The site on protein ninG posed a problem of mixed chemistry. Its largely helical surface set acidic side chains among tyrosines, methionines and leucines, so a binder had to cover nonpolar patches without stripping the neighbouring carboxylates of water and leaving them unpaired.

The target sequence was: MSRKPSRKNLIKKLDNTFSQWIRLRYNKNEIAECVTCGKKDHWKKLQAGHFVGRKHYSTRWDQINVQVQCMGCNVFRYGEQYKFGLFINRTYGDGTTDELFKKSREIVKYMDEEIKDMINYYSELVEELK

The starting antibody Fv was: VH: EVQLVESGGGLVQPGGSLRLSCSASGFFLKFYDMHWVRQVPGKGLVWISFTDKDGKEIAYADSVRGRFIISRDNAKNTLYLEMNNLRGEDTAVYYCARGRSYLKDWGQGTLVTVSS VL: DIQLTQSPDSLAVSLGERATINCKSSQSLFNEHTGKNKLNWYQQRPGQPPRLLIHWATTRYSGVPDRFSGSGFGTDFTLTITSLQAEDVAIYYCQQGFETPLTFGQGTKLEIK

Predicted complex (target, then binder):
């Protein structure tokens, strides 16, 4: 019987912790704003949407690639990819979406201990914002 | 177990240069923000420099801006402080520390003495 | 830059008694976005590096005995040590994490009476 969390469980924990930070980092009085449509809601009712898909580990926990979105934009409108890209380049500079696509093609394999470090880092950021 | 070990201190003449190293173990440096802090023997703590994990936020104390350069080598899990044009007032024990707004892990320090 | 002034500069306290150290900031350390006061406390025993005791004014860091506590808001902060032990002989520093440059108080030397 293993005493250590599985890699799958570590990734799930990092996804959850990172998502919480994304939804909290720009909140005002627990209210955050969807970057693609402007909907304001309690941060717990919003989601962490990925510009480049989650399967690309090089960008899965990238602080620019992941932004707060409402369920309407993220799920029902398939991430609003055009508006998402416009937001990224407008906010972080022209060419940023191209840099994210380039980064996403890099093959990254995190060791379990690296995932633990990322969990620790983002857990501390979340604790500060709560 | 988290450990930070500074090295590279020593005696140097005014106007000289020195590069300090901070070797990290028990964690991967590339995921954490880091600081340098110094302490003149018998005196208080003085913050020197900060770098975030991505190198996108870098800050220096006014007393060292333009002379000191913070950098890192993630492959070696090592933080650096390049010190140029050293002055007598730079004589101190230099600590590296892990943290953002608070410094939760500190090295043992390395002594830099600037003397003619 | 944010200036931190500690008081007293030194104090002597009997074993088992209470020590109180104050830190005054030249401006508020309350961060409205996070709801935290960005004031931290460190202990430095002779010949050792600093050790984090309290962060965000009141949160005790892992492994720190519960006889150490922090309080305060805005510009006025206090470190309290109850049931003083011999190993508590050290210099204590407050530090603000509100903005760069980070700054420290001048230190408070605690001795056994």
């Amino acid at each position: 019987m293993s005493r250590k969390p599985s890699r799958k469980n570590l990734i799930k924990k990092l996804d959850n912790t990172f998502s919480q930070w994304i939804r909290l980092r720009y909140n005002k009085n627990e209210i955050a704003e969807c970057v693609t449509c402007g909907k304001k809601d309690h941060w717990k009712k919003l989601q962490a949407g990925h510009f480049v898909g989650r399967k690309h580990y090089s960008t899965r926990w990238d602080q620019i690639n992941v932004q707060v979105q409402c369920m309407g934009c993220n799920v029902f409108r398939y991430g609003e990819q055009y508006k998402f890209g416009l937001f990224i380049n407008r906010t972080y500079g022209d060419g940023t979406t191209d840099e994210l696509f380039k980064k996403s093609r890099e093959i990254v394999k995190y060791m379990d201990e690296e995932i633990k470090d990322m969990i620790n880092y983002y857990s501390e950021l979340v604790e500060e914002l709560k | 177990e988290v450990q930070l070990v500074e090295s590279g201190g020593g005696l140097v003449q005014p106007g000289g240069s020195l590069r300090l190293s901070c070797s990290a173990s028990g964690f991967f440096l590339k995921f954490y923000d880091m600081h340098w802090v110094r302490q003149v023997p018998g005196k208080g703590l003085v913050w020197i420099s900060f770098t975030d994990k991505d190198g996108k936020e870098i800050a220096y104390a006014d007393s060292v801006r333009g002379r000191f350069i913070i950098s890192r080598d993630n492959a070696k899990n090592t933080l650096y402080l390049e010190m140029n044009n050293l002055r007598g007032e730079d004589t101190a024990v230099y600590y590296c520390a892990r943290g953002r707004s608070y410094l939760k892990d500190w090295g043992q320090g390395t002594l830099v003495t600037v003397s003619s | 830059d944010i200036q931190l002034t500690q008081s007293p500069d030194s104090l002597a306290v009997s074993l088992g008694e209470r020590a109180t150290i104050n830190c005054k900031s030249s401006q508020s350390l309350f961060n409205e976005h996070t709801g935290k006061n960005k004031l931290n406390w460190y202990q430095q025993r002779p010949g050792q590096p600093p050790r984090l005791l309290i962060h965000w004014a009141t949160t005790r860091y892992s492994g720190v005995p519960d006889r150490f506590s922090g309080s305060g808001f805005g510009t006025d902060f206090t470190l309290t040590i109850t049931s003083l032990q011999a190993e508590d002989v050290a210099i204590y520093y407050c530090q603000q994490g509100f903005e760069t440059p980070l700054t420290f108080g001048q230190g408070t030397k605690l001795e056994i009476k």

All structures and outcomes described here were computed, and none was measured. Residues were numbered sequentially along each chain, with binder residues marked heavy or light. Each design was made from, and compared with, the best design so far.

## Design 1: heavy Y102F

Heavy Y102, in CDR-H3, only grazed target E124. With Y102F, the complex was predicted to be more stable, and the edit was carried forward. The phenylalanine packed against E124, perhaps because a ring without a hydroxyl settled more easily against the glutamate's methylene groups.

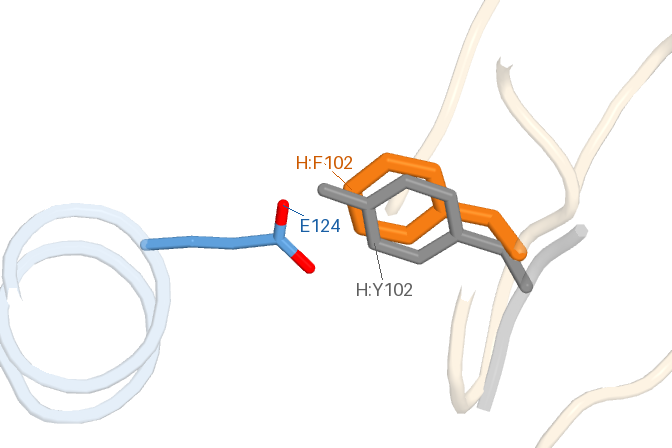
Heavy Y102F beside target E124, with the old side chain in gray, the new one in orange and the target in blue. Only one of the repeated predictions is pictured each time, with dashes for its possible hydrogen bonds; the text counts only contacts that most of the models share.

## Design 2: heavy F27K and F28I

In CDR-H1, heavy F27 brushed target D117, while heavy F28 lay against M111, E113 and E114 and made a backbone hydrogen bond to D117. Together, F27K and F28I greatly lowered the predicted affinity and were discarded. The variant could not be placed reliably on the target. Removing adjacent rings may have cost both packing and loop shape.

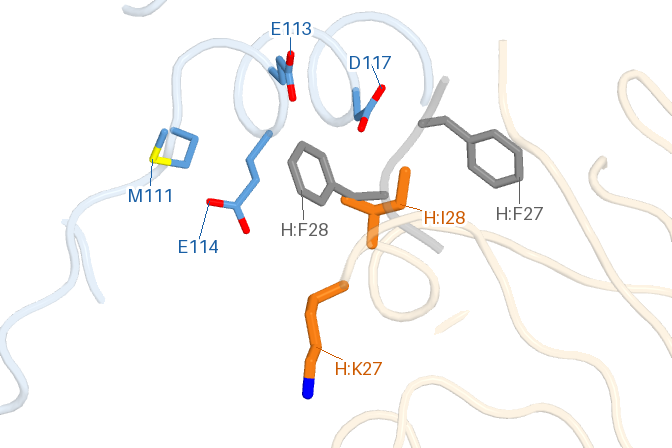
Heavy F27K and F28I near target M111, E113, E114 and D117.

## Design 3: heavy Y32F and light K38M

Heavy Y32, in CDR-H1, packed against target D117 and hydrogen-bonded to it and to N120; light K38, in CDR-L1, formed a salt bridge with E128. The predicted effect of Y32F with K38M was weaker binding, and neither was kept. Heavy F32 rested on D117 and Y121 without hydrogen bonds, and light M38 scarcely reached E128. Either loss of polar contact could have been responsible.

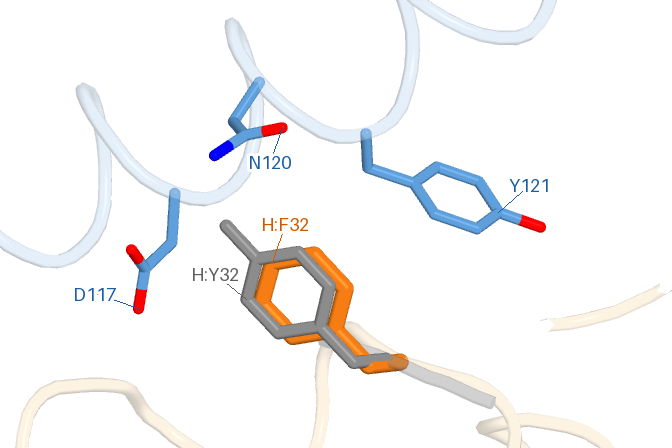
Heavy Y32F with target D117, N120 and Y121.

## Design 4: light W56R

Light W56, in CDR-L2, covered target E127 and E128. The model suggested that W56R left affinity far lower, so tryptophan stayed. No dependable binding geometry emerged. Although arginine complemented the glutamates in charge, it probably could not replace the broad, rigid face of the indole.

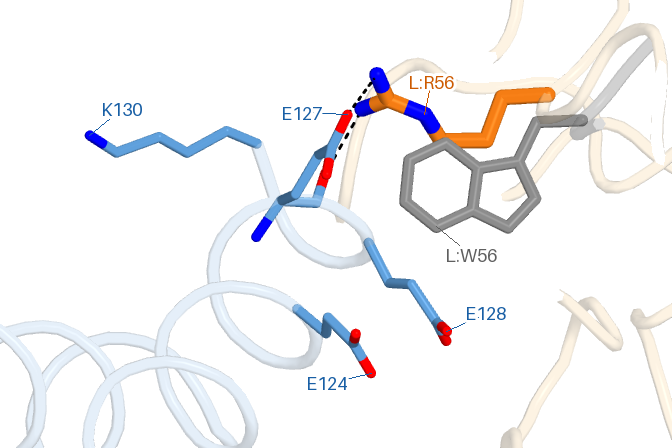
Light W56R near target E124, E127, E128 and K130.

## Design 5: heavy F31V and light T59K

Heavy F31, in CDR-H1, contacted target Y110, E114, D117 and M118, whereas light T59, in CDR-L2, had no lasting contact. With F31V and T59K, predicted engagement intensified, and this became the best design so far.

Heavy V31 packed against D117, M118 and Y121, and light K59 formed a salt bridge with E127. Heavy Y32 gained packing on Y121 but lost its hydrogen bond to N120, while heavy D33 gained packing and a hydrogen bond with Y121. The smaller valine may have let the loop settle around that tyrosine, but its contribution could not be separated from that of the new ion pair.

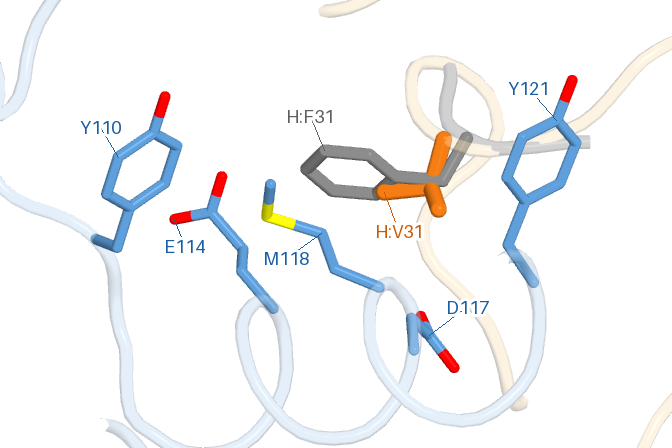
Heavy F31V among target Y110, E114, D117, M118 and Y121.

## Design 6: heavy Y32L and F102Y

Heavy Y32 hydrogen-bonded to target D117 and lay against both D117 and Y121, while heavy F102 rested on E124. Once the binder acquired Y32L and F102Y, the complex was predicted to be much less stable, and both were dropped. Its arrangement was too uncertain to assign contacts. F102Y undid an earlier gain, and leucine may have added to the cost by removing a flat ring beside Y121.

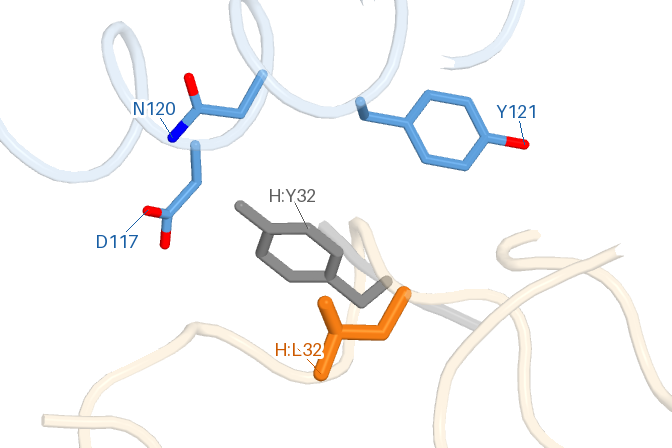
Heavy Y32L near target D117, N120 and Y121.

## Design 7: heavy V31E and light H33L

Heavy V31 sat against target D117, M118 and Y121. Light H33, in CDR-L1, hydrogen-bonded to the backbone of target R25 and N27 and packed against Y26 and L129. V31E with H33L sharply reduced the computed affinity and was not retained. The model found no convincing placement. Glutamate could have been repelled by D117, and leucine could not make histidine's side-chain hydrogen bonds; either might have sufficed.

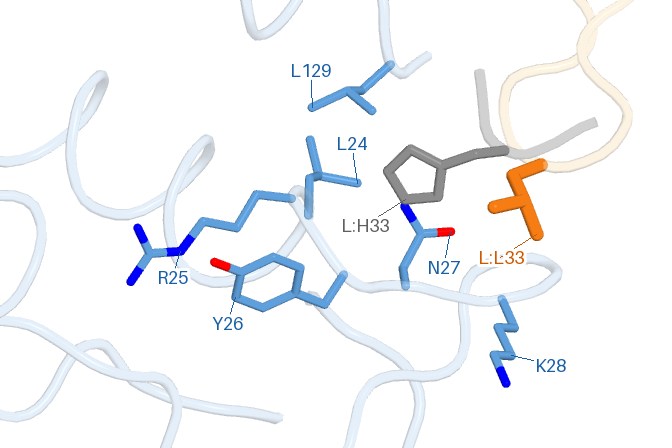
Light H33L, overlaid on the earlier design's pose, with target R25, Y26, N27 and L129.

## Design 8: heavy F28L

Heavy F28 spanned target M111, E113 and E114, with a backbone hydrogen bond to D117. F28L was expected to weaken binding and was set aside. Leucine kept the hydrogen bond and the glutamate contacts but no longer reached M111, suggesting that the ring's extra reach mattered. Elsewhere, heavy Y32 regained its hydrogen bond to N120, and light H33 lost its packing on L129.

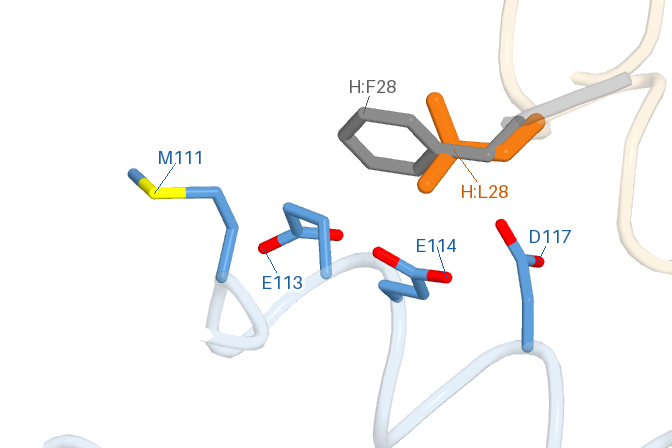
Heavy F28L with target M111, E113, E114 and D117.

## Design 9: heavy V31A and D33G

Heavy V31 touched target D117, M118 and Y121, and heavy D33 both packed against and hydrogen-bonded to Y121. The model put affinity far lower with V31A and D33G, which were discarded. The complex had no trustworthy geometry. Trimming both side chains probably left Y121 poorly enclosed, and glycine may also have loosened CDR-H1.

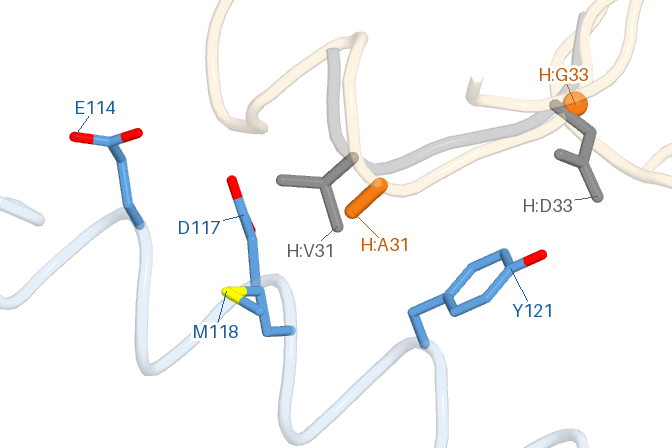
Heavy V31A and D33G, overlaid on the earlier design's pose, with target E114, D117, M118 and Y121.

## Design 10: heavy K53F

Heavy K53, in CDR-H2, lay against target Y121. With K53F, predicted engagement faded markedly, and lysine was retained. Phenylalanine contacted both Y121 and Q63, while light K36 lost a hydrogen bond to the backbone of target E128. These changes hardly explained so large a decline, though losing a flexible, positive side chain near an acidic surface may have contributed.

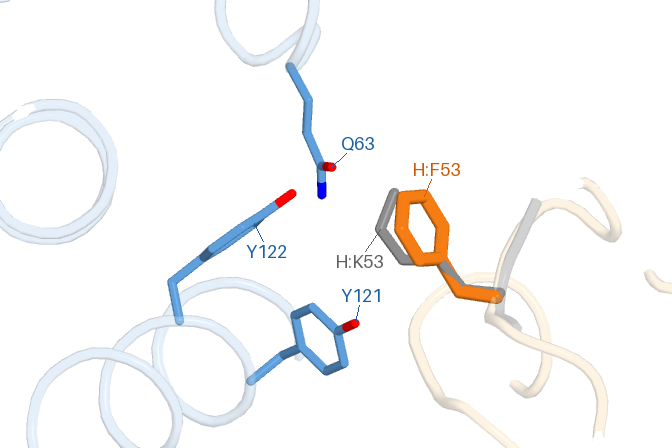
Heavy K53F beside target Q63, Y121 and Y122.

## Design 11: heavy F27K and K30H

Heavy F27 made only glancing contact with target D117, whereas heavy K30, also in CDR-H1, packed against E114 and formed a salt bridge with it. F27K with K30H gave a much less stable predicted complex and was abandoned. No reliable structure resulted. Histidine, shorter and mostly neutral, was unlikely to preserve the salt bridge. F27K had also appeared in design 2, hinting that this ring supported the loop, but it was never tested alone.

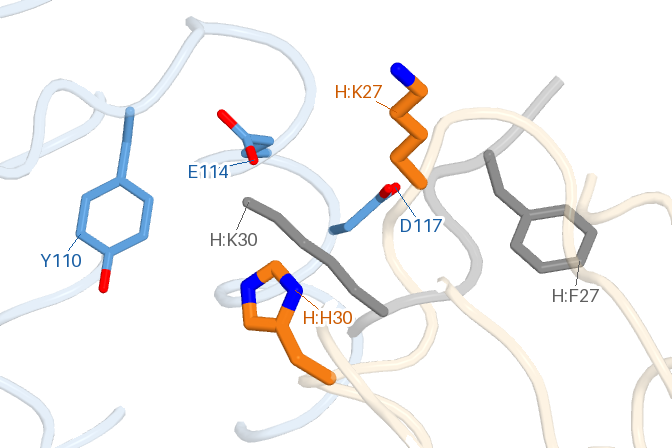
Heavy F27K and K30H near target Y110, E114 and D117.

## Design 12: light K38E

Light K38 lay against target E128 and paired with its charge. K38E lowered the predicted affinity steeply and was not kept. The binder's position became uncertain, probably because repulsion replaced the salt bridge. This agreed with the milder decline in design 3, which had carried a neutral methionine here.

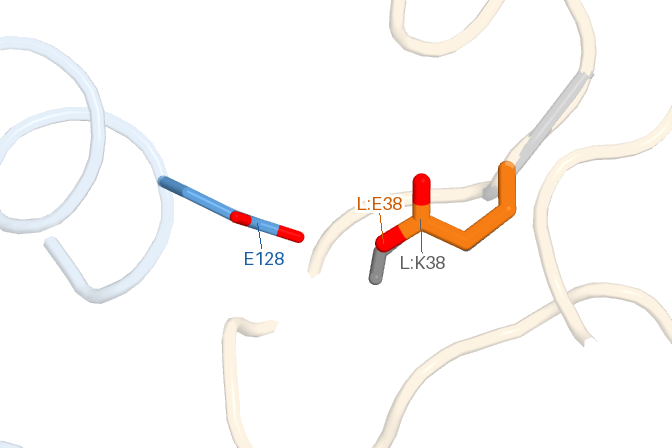
Light K38E, overlaid on the earlier design's pose, with target E128.

## Design 13: heavy Y32F and light G97S

Heavy Y32 hydrogen-bonded to target D117 and packed against D117 and Y121; light G97, in CDR-L3, had no persistent contact. The computed effect of Y32F with G97S was stronger binding, and the pair was carried forward.

Heavy F32 gave up the hydrogen bonds but packed against D117, N120 and Y121. Light S97 still made no steady contact, so any contribution was presumably indirect, perhaps through stiffening its loop. Neither edit could be credited alone. The hydroxyl at heavy position 32 nevertheless appeared dispensable here, which cast suspicion on light K38M in design 3, although the backgrounds differed.

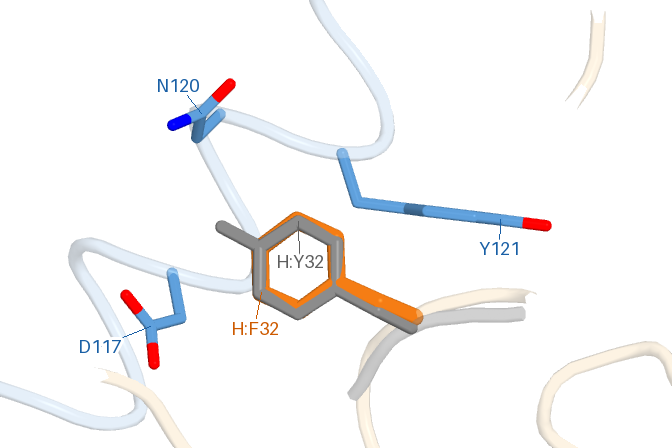
Heavy Y32F alongside target D117, N120 and Y121.

## Design 14: light E32D and T34S

In CDR-L1, light E32 had no regular target contact, and light T34 rested on target E128. The model suggested that E32D and T34S left affinity about where it was, and they were not adopted. Light D32 remained free of stable contacts, and light S34 still packed against E128. Both edits apparently preserved the chemistry that mattered.

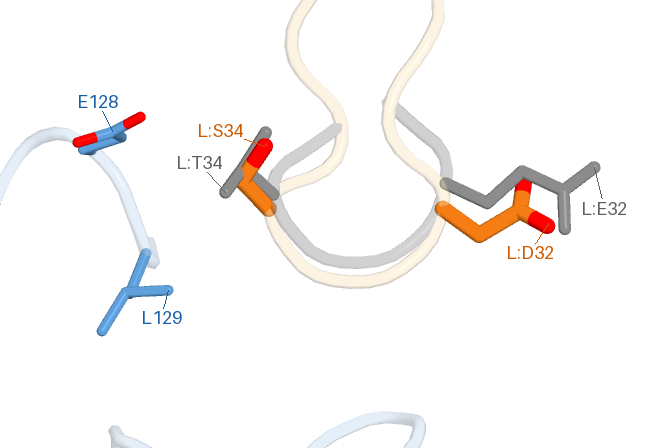
Light E32D and T34S near target E128 and L129.

## Design 15: heavy K53S and K104N

Heavy K53 packed against target Y121, and heavy K104, in CDR-H3, formed a salt bridge with E124. With K53S and K104N, engagement was predicted to weaken, and neither was kept. Serine only skimmed Y121, and asparagine held no consistent contact. Lost reach and lost positive charge were both plausible causes.

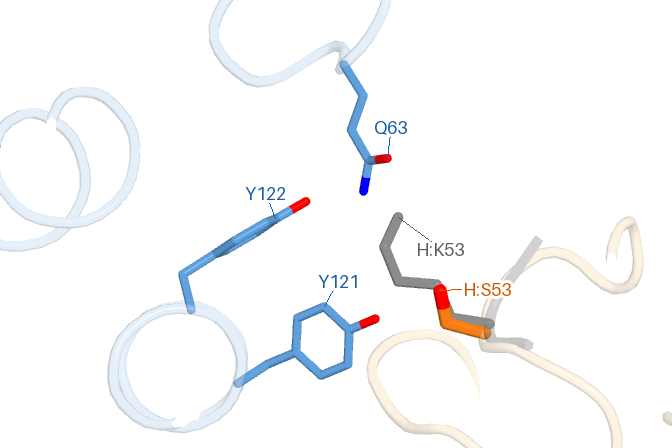
Heavy K53S near target Q63, Y121 and Y122.

## The resulting interface

Design 13 was the best overall, combining heavy F31V, Y32F and Y102F with light T59K and G97S. Its predicted binding was far better than that of the starting antibody, and its interface was modelled with confidence. Heavy S101 hydrogen-bonded to target E128 in this model, but the salt bridge from light K59 to E127 was no longer evident.

Its sequence was: VH: EVQLVESGGGLVQPGGSLRLSCSASGFFLKVFDMHWVRQVPGKGLVWISFTDKDGKEIAYADSVRGRFIISRDNAKNTLYLEMNNLRGEDTAVYYCARGRSFLKDWGQGTLVTVSS VL: DIQLTQSPDSLAVSLGERATINCKSSQSLFNEHTGKNKLNWYQQRPGQPPRLLIHWATKRYSGVPDRFSGSGFGTDFTLTITSLQAEDVAIYYCQQSFETPLTFGQGTKLEIK

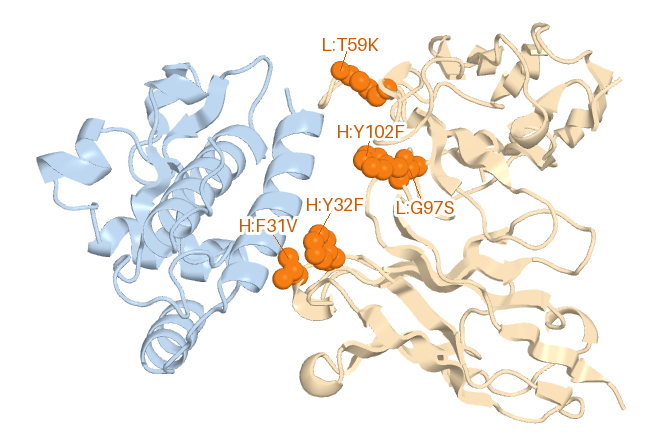
The whole final complex, with the target in pale blue, the binder in pale orange and side chains differing from the start as orange spheres.

The predictions favored a binder that met this acidic helix with both rings and positive charges. They favored phenylalanine at heavy 28 to reach target M111, phenylalanine at heavy 102 against E124, and tryptophan at light 56 over E127 and E128. Around target D117 and Y121, the preferred combination was a compact valine at heavy 31, an aromatic ring at heavy 32, a hydrogen-bonding aspartate at heavy 33 and lysine at heavy 53. Lysine at light 38 paired with E128, and evidence from paired edits supported keeping lysines at heavy 30 and 104 for E114 and E124, along with light H33 against the target loop around Y26.

The predictions disfavored an acid facing E128, a ring at heavy 53, and exchanging the rings at heavy 28 or light 56 for non-aromatic side chains. Less certainly, they argued against a charge at heavy 27 or an acid at heavy 31, and against trimming the side chains that enclosed target Y121.